# Designing a minibinder for a YezG family immunity protein

How can a small protein cover a surface that mixes exposed aromatic rings, charged side chains and a stretch of accessible backbone? That is the problem posed by this site on a YezG family immunity protein from the Streptococcus anginosus group. All structures and effects on binding described here come from computation, not experiment.

Target sequence: MTTVEGQIQIKIEQLLNKINESIPVHWDELYVNIEMNNDGGTVYFFFKRTDEIQFHYSVSIPKEFEISNQIFRAYYREQFNIGREFWFLFKENGLAEWSNAIISYVQGRMNLSFDYTPWLNSDFGPTDRLYYFMYQYLKYSPISDEEKEKFSQMKKFQEQFND

Starting binder, 84 residues: MNEFFKAITAFARENNLIYIYQEFYIDEEEDEDGNTLLVYEDYLYSEDNELAYKVRYVRFEDDYDVLLARIFDADGELVEKLVF

Folding the sequences together gives this model.
């Protein structure tokens, strides 16, 4: 009944709603990464509270806000499932297969972008990719020459697959 | 190197599982020399969306590379130990 574009919009709204439900405080900025492949993936986000400068990692919500791990697992499972349905929507309709979809919500404005880098074909693991996301989007600064070099290599690799 | 990620992905494929790698921090431990080890947990789900395995792994605080992983079934029994 709905177009593919309409289905994409619905999935994004569903995901953002479920993410918002999992954040126990008011927030001003949100960055979401949806990373998917044939064997699984991950969905995580960072948010910044009203009048704060530091970002909070979604995985740290139970510890930081005293939410039970069982409740948090239910939230992130729903978020993952919506993200995976979103990824399959592209695959099922013959659209370009991205490895990461990035959603930002800043000052009431939403942006969606895609990364087509085949990270699974690289030596960069999930932790490398998490810190590279923080570097790209959250103003994280490398803490060593080794990390700086790694991000430089990741950027060069990424540029091969994206415009 | 991402030998850990490749190993768990291979395990998931062999068992037709979905690998959710959230890097859920669960604990902090010390090794024999007093160094801090960070403990994380990832999950493997069946195609029916039921939890099949938990993957518990450790790394040094300042190192992205995983040292050791243990795979537990849904009943909490250890089924595999991996050293990297």
């Amino acid at each position: 009944m709905t177009t593919v574009e309409g289905q994409i919009q619905i999935k994004i709204e569903q995901l953002l709603n479920k993410i918002n439900e999992s954040i126990p405080v008011h927030w001003d900025e949100l960055y979401v990464n949806i990373e998917m492949n044939n064997d699984g993936g991950t969905v995580y986000f960072f948010f910044k509270r009203t009048d704060e400068i530091q970002f909070h990692y979604s995985v740290s919500i139970p510890k930081e806000f005293e939410i039970s791990n069982q409740i948090f697992r239910a939230y992130y499972r729903e978020q993952f499932n919506i993200g995976r349905e979103f990824w399959f929507l592209f695959k099922e309709n013959g659209l370009a297969e991205w490895s990461n979809a990035i959603i930002s919500y800043v000052q009431g404005r939403m942006n969606l972008s895609f990364d087509y880098t085949p990270w699974l074909n690289s030596d960069f693991g999930p932790t490398d990719r998490l810190y590279y996301f923080m570097y790209q989007y959250l103003k994280y600064s490398p803490i060593s020459d080794e990390e700086k070099e790694k991000f430089s290599q990741m950027k060069k690799f990424q540029e091969q697959f994206n415009d | 190197m991402n030998e850990f990620f490749k190993a768990i992905t291979a395990f998931a494929r062999e068992n037709n599982l979905i690998y959710i790698y959230q890097e859920f921090y669960i604990d902090e431990e010390e090794d024999e020399d007093g160094n801090t080890l960070l403990v994380y947990e990832d999950y493997l789900y069946s195609e029916d969306n039921e939890l099949a395995y938990k993957v518990r792994y450790v790394r040094f605080e300042d190192d992205y590379d995983v040292l050791l992983a243990r795979i537990f079934d849904a009943d909490g029994e250890l089924v595999e130990k991996l050293v990297f």

Each round mutates the baseline, meaning the best binder so far, and is compared with it.

## Around target Arg73

Q: Is K54I likely to make the binder stickier toward the target?

A: No, binding is likely unchanged. Lys54, on the binder's fourth strand, sits near the like charge of target Arg73. Isoleucine removes that pairing but makes no steady contact of its own. Lys54 stays.

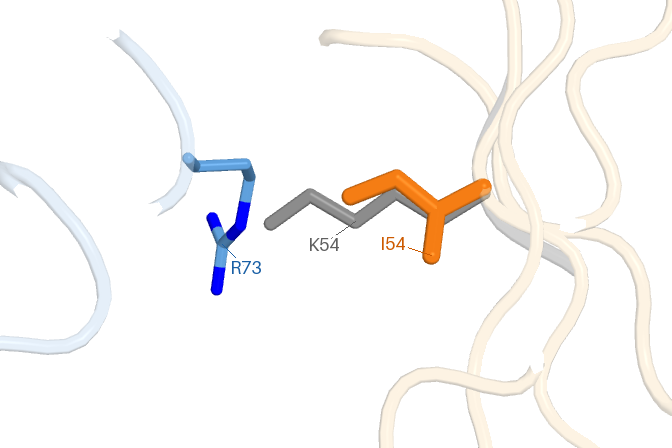
K54I near target Arg73, with the old side chain gray, the new one orange and target residues blue. In every panel, a dashed line is a polar contact in that particular model; some don't hold up in repeat predictions, and the text doesn't count them.

Q: True or false: relative to the baseline, Y43E would favor binding.

A: False; predicted binding is unaffected. Tyr43, on the binder's third strand, lies against target Arg73, and glutamate forms a salt bridge there instead. The two interactions seem to be worth about the same, and Tyr43 stays.

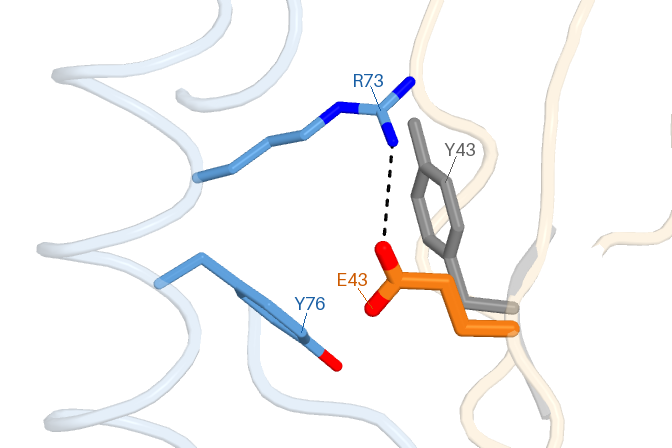
Y43E with target Arg73 and Tyr76.

## The first strand and its adjoining loop

Q: After Y21T, does the binder bind more or less avidly?

A: Less avidly, the model suggests. Binder loop residue Tyr21 hydrogen-bonds to target Glu35 and Asn37 and nestles against Glu35, Gly41, Thr42 and Pro126. Threonine keeps only the backbone bond to Gly41 and the Pro126 contact, probably because it is too short to fill the site. Tyr21 stays.

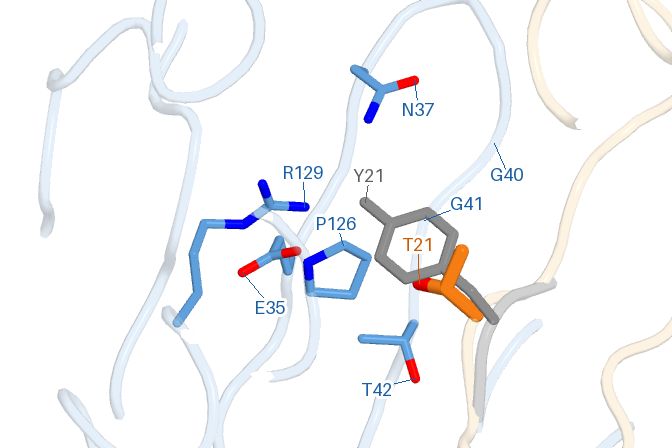
Y21T among target Glu35, Asn37, Gly41, Thr42 and Pro126.

Q: Is I20E likely to make the binder stickier?

A: Yes, likely stickier. Ile20, on the binder's first strand, rests on target Tyr76 and Phe80. Glutamate keeps both contacts and adds packing and a salt bridge with target Arg77, while binder Ile18 gains contact with target Arg84. Glutamate's methylene groups plausibly suit the rings while its tip reaches the charge. I20E joins the baseline.

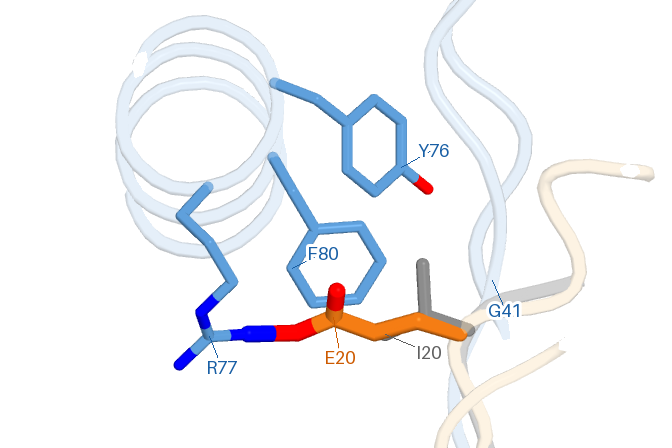
I20E beside target Tyr76, Arg77 and Phe80.

## The amino terminus and the second strand

Q: True or false: M1S would favor binding.

A: False; the computed effect is negligible. The binder's terminal Met1 only grazes target Asp123 and Lys150, and serine has no steady partner, so little seems to be at stake. The baseline stands.

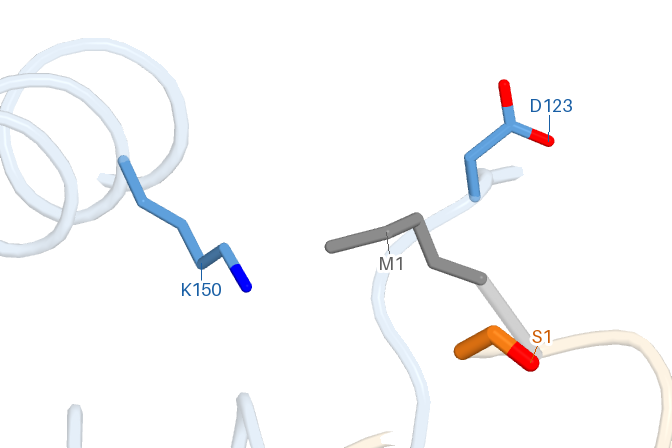
M1S near target Asp123 and Lys150.

Q: After M1S and F24L together, is binding more or less avid?

A: More avid, by prediction. Ser1 merely brushes target Asp123. On the binder's second strand, Phe24 contacts target Asn69, Phe72 and Arg73, whereas leucine keeps only Asn69. Nearby, binder Glu23 switches its hydrogen bond from target Thr127 to Tyr57. Since M1S alone is neutral, F24L is the likelier cause, though the contacts do not explain the gain. Both mutations are carried forward.

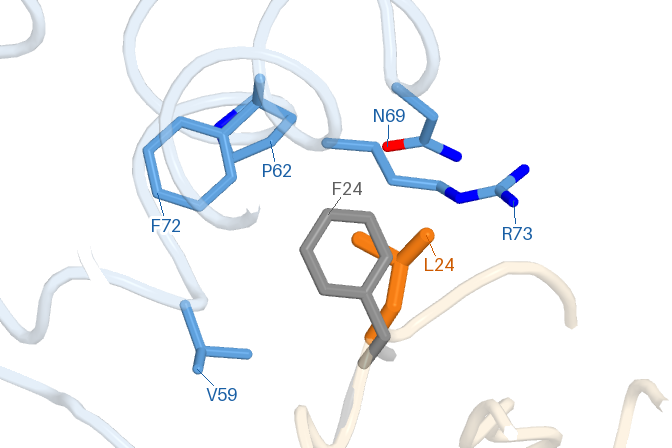
F24L with target Val59, Asn69, Phe72 and Arg73.

## On either side of binder Tyr21

Q: Is E23Y likely to make the binder stickier?

A: No, likely less sticky. Binder loop residue Glu23 gives up its hydrogen bond to target Tyr57, and the new ring settles against target Tyr44 and Pro126. Binder Tyr45 also loses a hydrogen bond to target Arg73. The added packing apparently fails to repay these polar losses, so Glu23 stays.

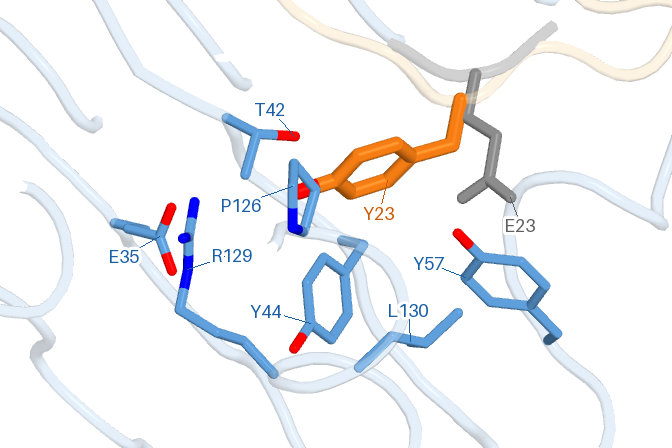
E23Y among target Tyr44, Tyr57 and Pro126.

Q: True or false: Y19E would favor binding.

A: False; it is predicted to disfavor binding. Either residue at this position on the binder's first strand makes backbone hydrogen bonds with target Asp39 and Gly41. Glutamate, however, brings a negative charge toward Asp39, so repulsion is a plausible cause. Binder Glu23 also loses its bond to target Tyr57. Tyr19 stays.

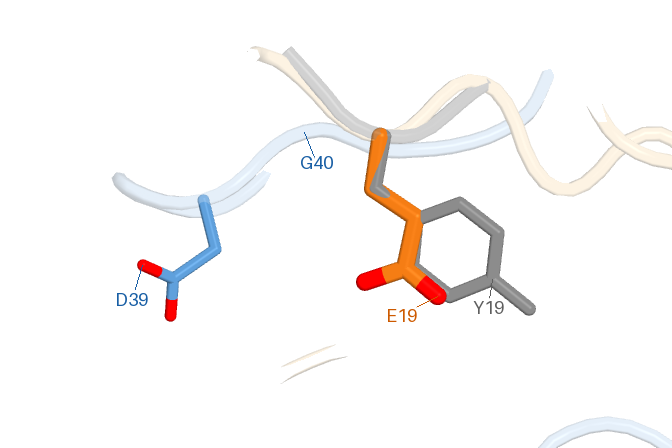
Y19E beside target Asp39 and Gly40.

Q: After Q22P, does the binder bind more or less avidly?

A: More avidly, in the model. Glutamine and proline both lean on target Tyr76 from the binder's loop, but the neighbors shift. Binder Glu23 leaves target Tyr57 to pack against and hydrogen-bond with Thr127, and binder Leu24 gains target Phe72. Proline restricts the backbone and may hold the loop in a useful shape. Q22P enters the baseline.

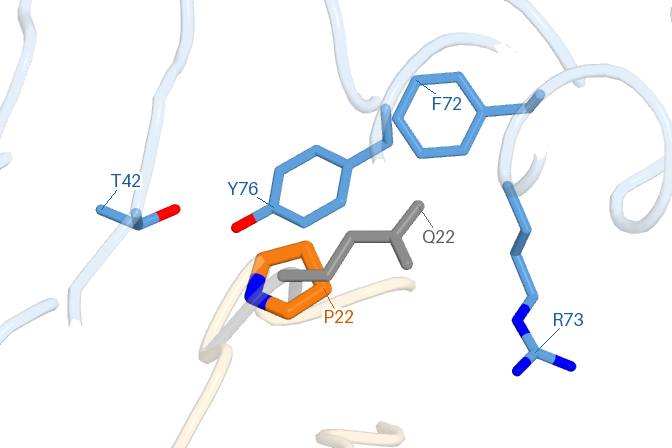
Q22P with target Thr42, Phe72, Arg73 and Tyr76.

Q: Is Y19I likely to make the binder stickier?

A: No, likely unchanged. Isoleucine preserves the backbone bonds to target Asp39 and Gly41 and adds some packing on Asp39. The ring thus looks dispensable, which supports charge as the trouble with Y19E. Tyr19 remains.

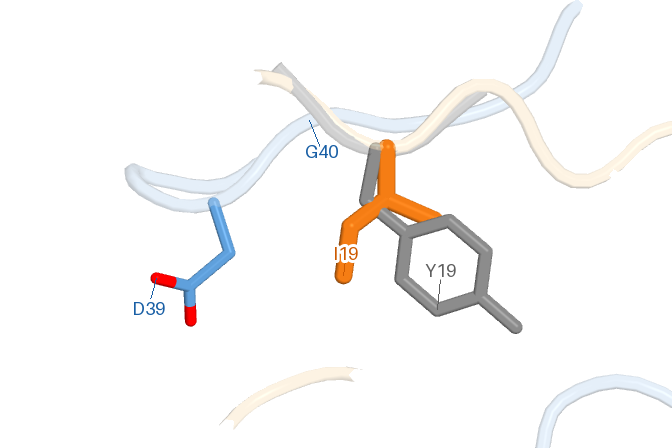
Y19I beside target Asp39 and Gly40.

## Facing target Tyr76, Arg77 and Phe80

Q: True or false: E20D would favor binding.

A: False; modelled binding weakens. Aspartate retains the salt bridge to target Arg77 and both ring contacts, even adding a hydrogen bond to Tyr76. Yet binder Leu24 loses target Asn69 and Phe72, and binder Tyr45 loses its bond to target Arg73. The shorter side chain may shift how the binder sits. Glu20 stays.

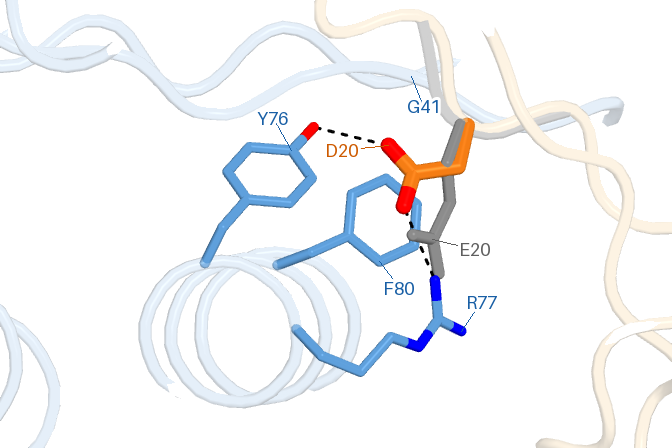
E20D against target Tyr76, Arg77 and Phe80.

Q: After E20L, is binding more or less avid?

A: Neither; predicted binding looks unchanged. Leucine covers target Tyr76 and Phe80 without bridging to Arg77. Meanwhile, target Arg73 gains a salt bridge with binder Glu41 and loses contacts with binder Leu24 and Tyr45. With leucine matching glutamate and aspartate falling short, side-chain reach and shape may matter more than charge alone. Glu20 is retained.

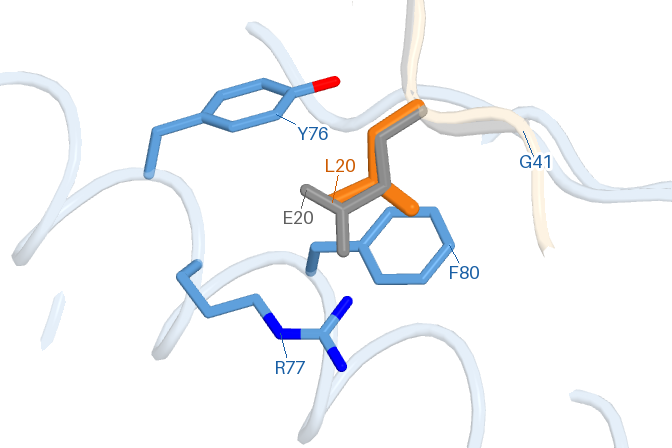
E20L against target Tyr76, Arg77 and Phe80.

## From target Glu35 and Asp39 to Arg73

Q: Are L17Q and Y21I together likely to make the binder stickier?

A: No, likely less sticky. Binder loop position 17 only skims target Asp39 with either residue. Ile21 keeps the backbone bonds and adds one to target Tyr76, but loses the ring's contacts with Glu35, Thr42 and Pro126. Binder Glu23 also lets go of target Thr127. The Y21T result makes Y21I the main suspect, though the pair is not separated. Neither is kept.

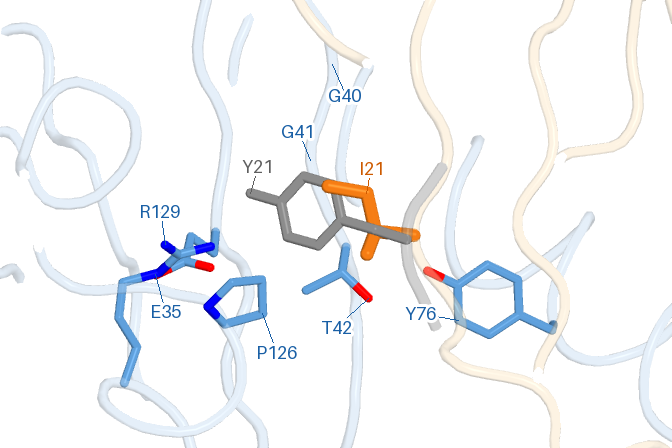
Y21I among target Glu35, Gly41, Thr42, Tyr76 and Pro126.

Q: True or false: on the present baseline, Y43E would favor binding.

A: False; the prediction is again about level. Binder Tyr43 now both packs against and hydrogen-bonds to target Arg73. Glutamate keeps the packing and forms a salt bridge, as does binder Glu41, but binder Tyr45 loses its bond to that arginine. The exchanges appear to cancel, and Tyr43 stays.

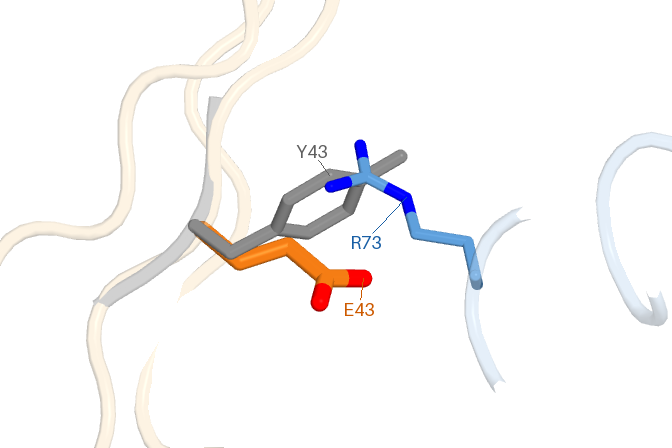
Y43E facing target Arg73.

Q: After E20V and Y21S together, is binding more or less avid?

A: Less avid, according to the model. Binder Val20 still touches target Tyr76 and Phe80 but cannot bridge to Arg77. Binder Ser21 makes only backbone bonds, giving up the tyrosine's packing and its bond to target Glu35. Binder Lys6 also loses its salt bridge with target Asp123. The result fits the other tyrosine replacements at position 21, although valine may contribute. Both mutations are dropped.

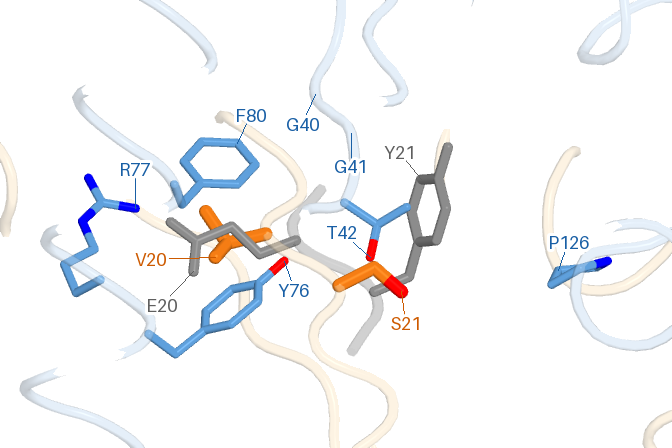
E20V and Y21S with target Gly41, Thr42, Tyr76, Arg77, Phe80 and Pro126.

## The second and third strands

Q: Are L24F and Y45V together likely to make the binder stickier?

A: No, likely less sticky. Binder Leu24 now contacts target Val59, Asn69, Phe72 and Arg73, and phenylalanine trades Asn69 for Tyr76. On the third strand, binder Tyr45 hydrogen-bonds to target Arg73 and lies against Arg77, while valine hardly reaches Arg77. Either mutation could be responsible, and neither is kept.

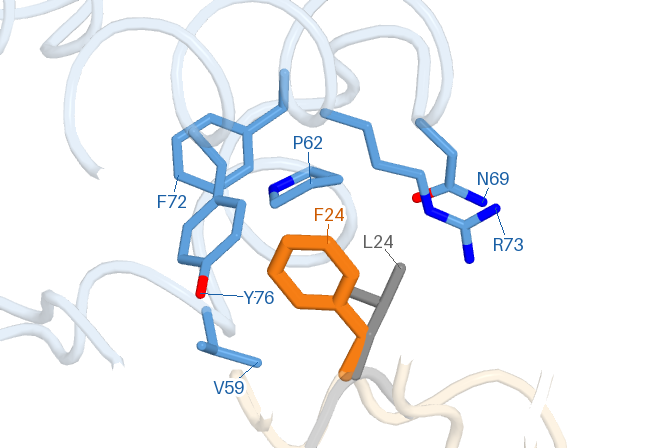
L24F among target Val59, Asn69, Phe72, Arg73 and Tyr76.

Q: True or false: Y25V would favor binding.

A: False; computed binding is about the same. Tyr25, on the binder's second strand, rests against target Lys63, whereas valine only brushes target Asn69. The lysine contact seems to add little. Tyr25 stays.

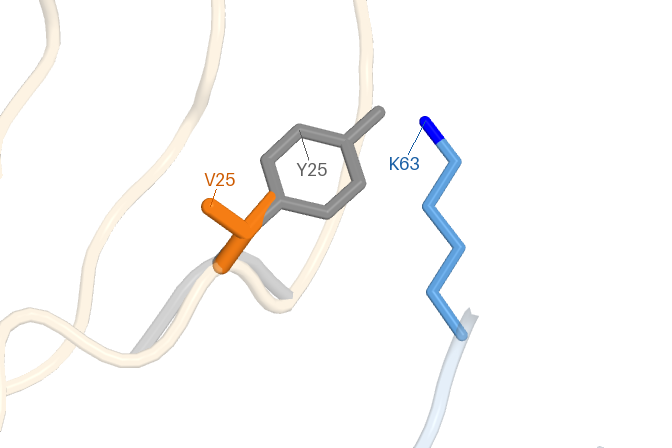
Y25V near target Lys63.

## What this target wants from a binder

The best design carries M1S, I20E, Q22P and F24L. It is predicted to bind far better than the starting design, with a confidently modelled interface.

Final binder: SNEFFKAITAFARENNLIYEYPELYIDEEEDEDGNTLLVYEDYLYSEDNELAYKVRYVRFEDDYDVLLARIFDADGELVEKLVF

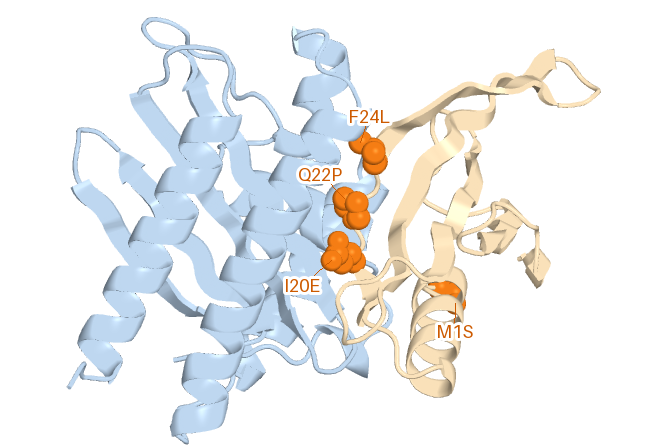
The final complex, with the target pale blue, the binder pale orange and side chains that differ from the start as orange spheres.

The predictions favor an interface centered on binder positions 19 to 24. Position 19 supplies backbone bonds to target Asp39 and Gly41 and accepts tyrosine or isoleucine. Position 20 suits glutamate or leucine against target Tyr76 and Phe80. Position 21 wants tyrosine, reaching target Glu35 and Pro126. Proline is favored at 22, glutamate at 23 beside target Thr127, and probably leucine at 24 against target Phe72.

Around this core, binder Tyr43 and Tyr45 meet target Arg73, while binder Lys6 and Arg13 pair with target Asp123 and Asp39, although these two salt bridges are not tested directly. Positions 1, 25, 43 and 54 tolerate the substitutions tried.

The predictions argue against glutamate at 19, aspartate at 20, smaller residues at 21, tyrosine at 23, and phenylalanine at 24 combined with valine at 45. They also suggest that a new salt bridge is no guarantee of gain, so each side chain is best judged together with what happens to its neighbors.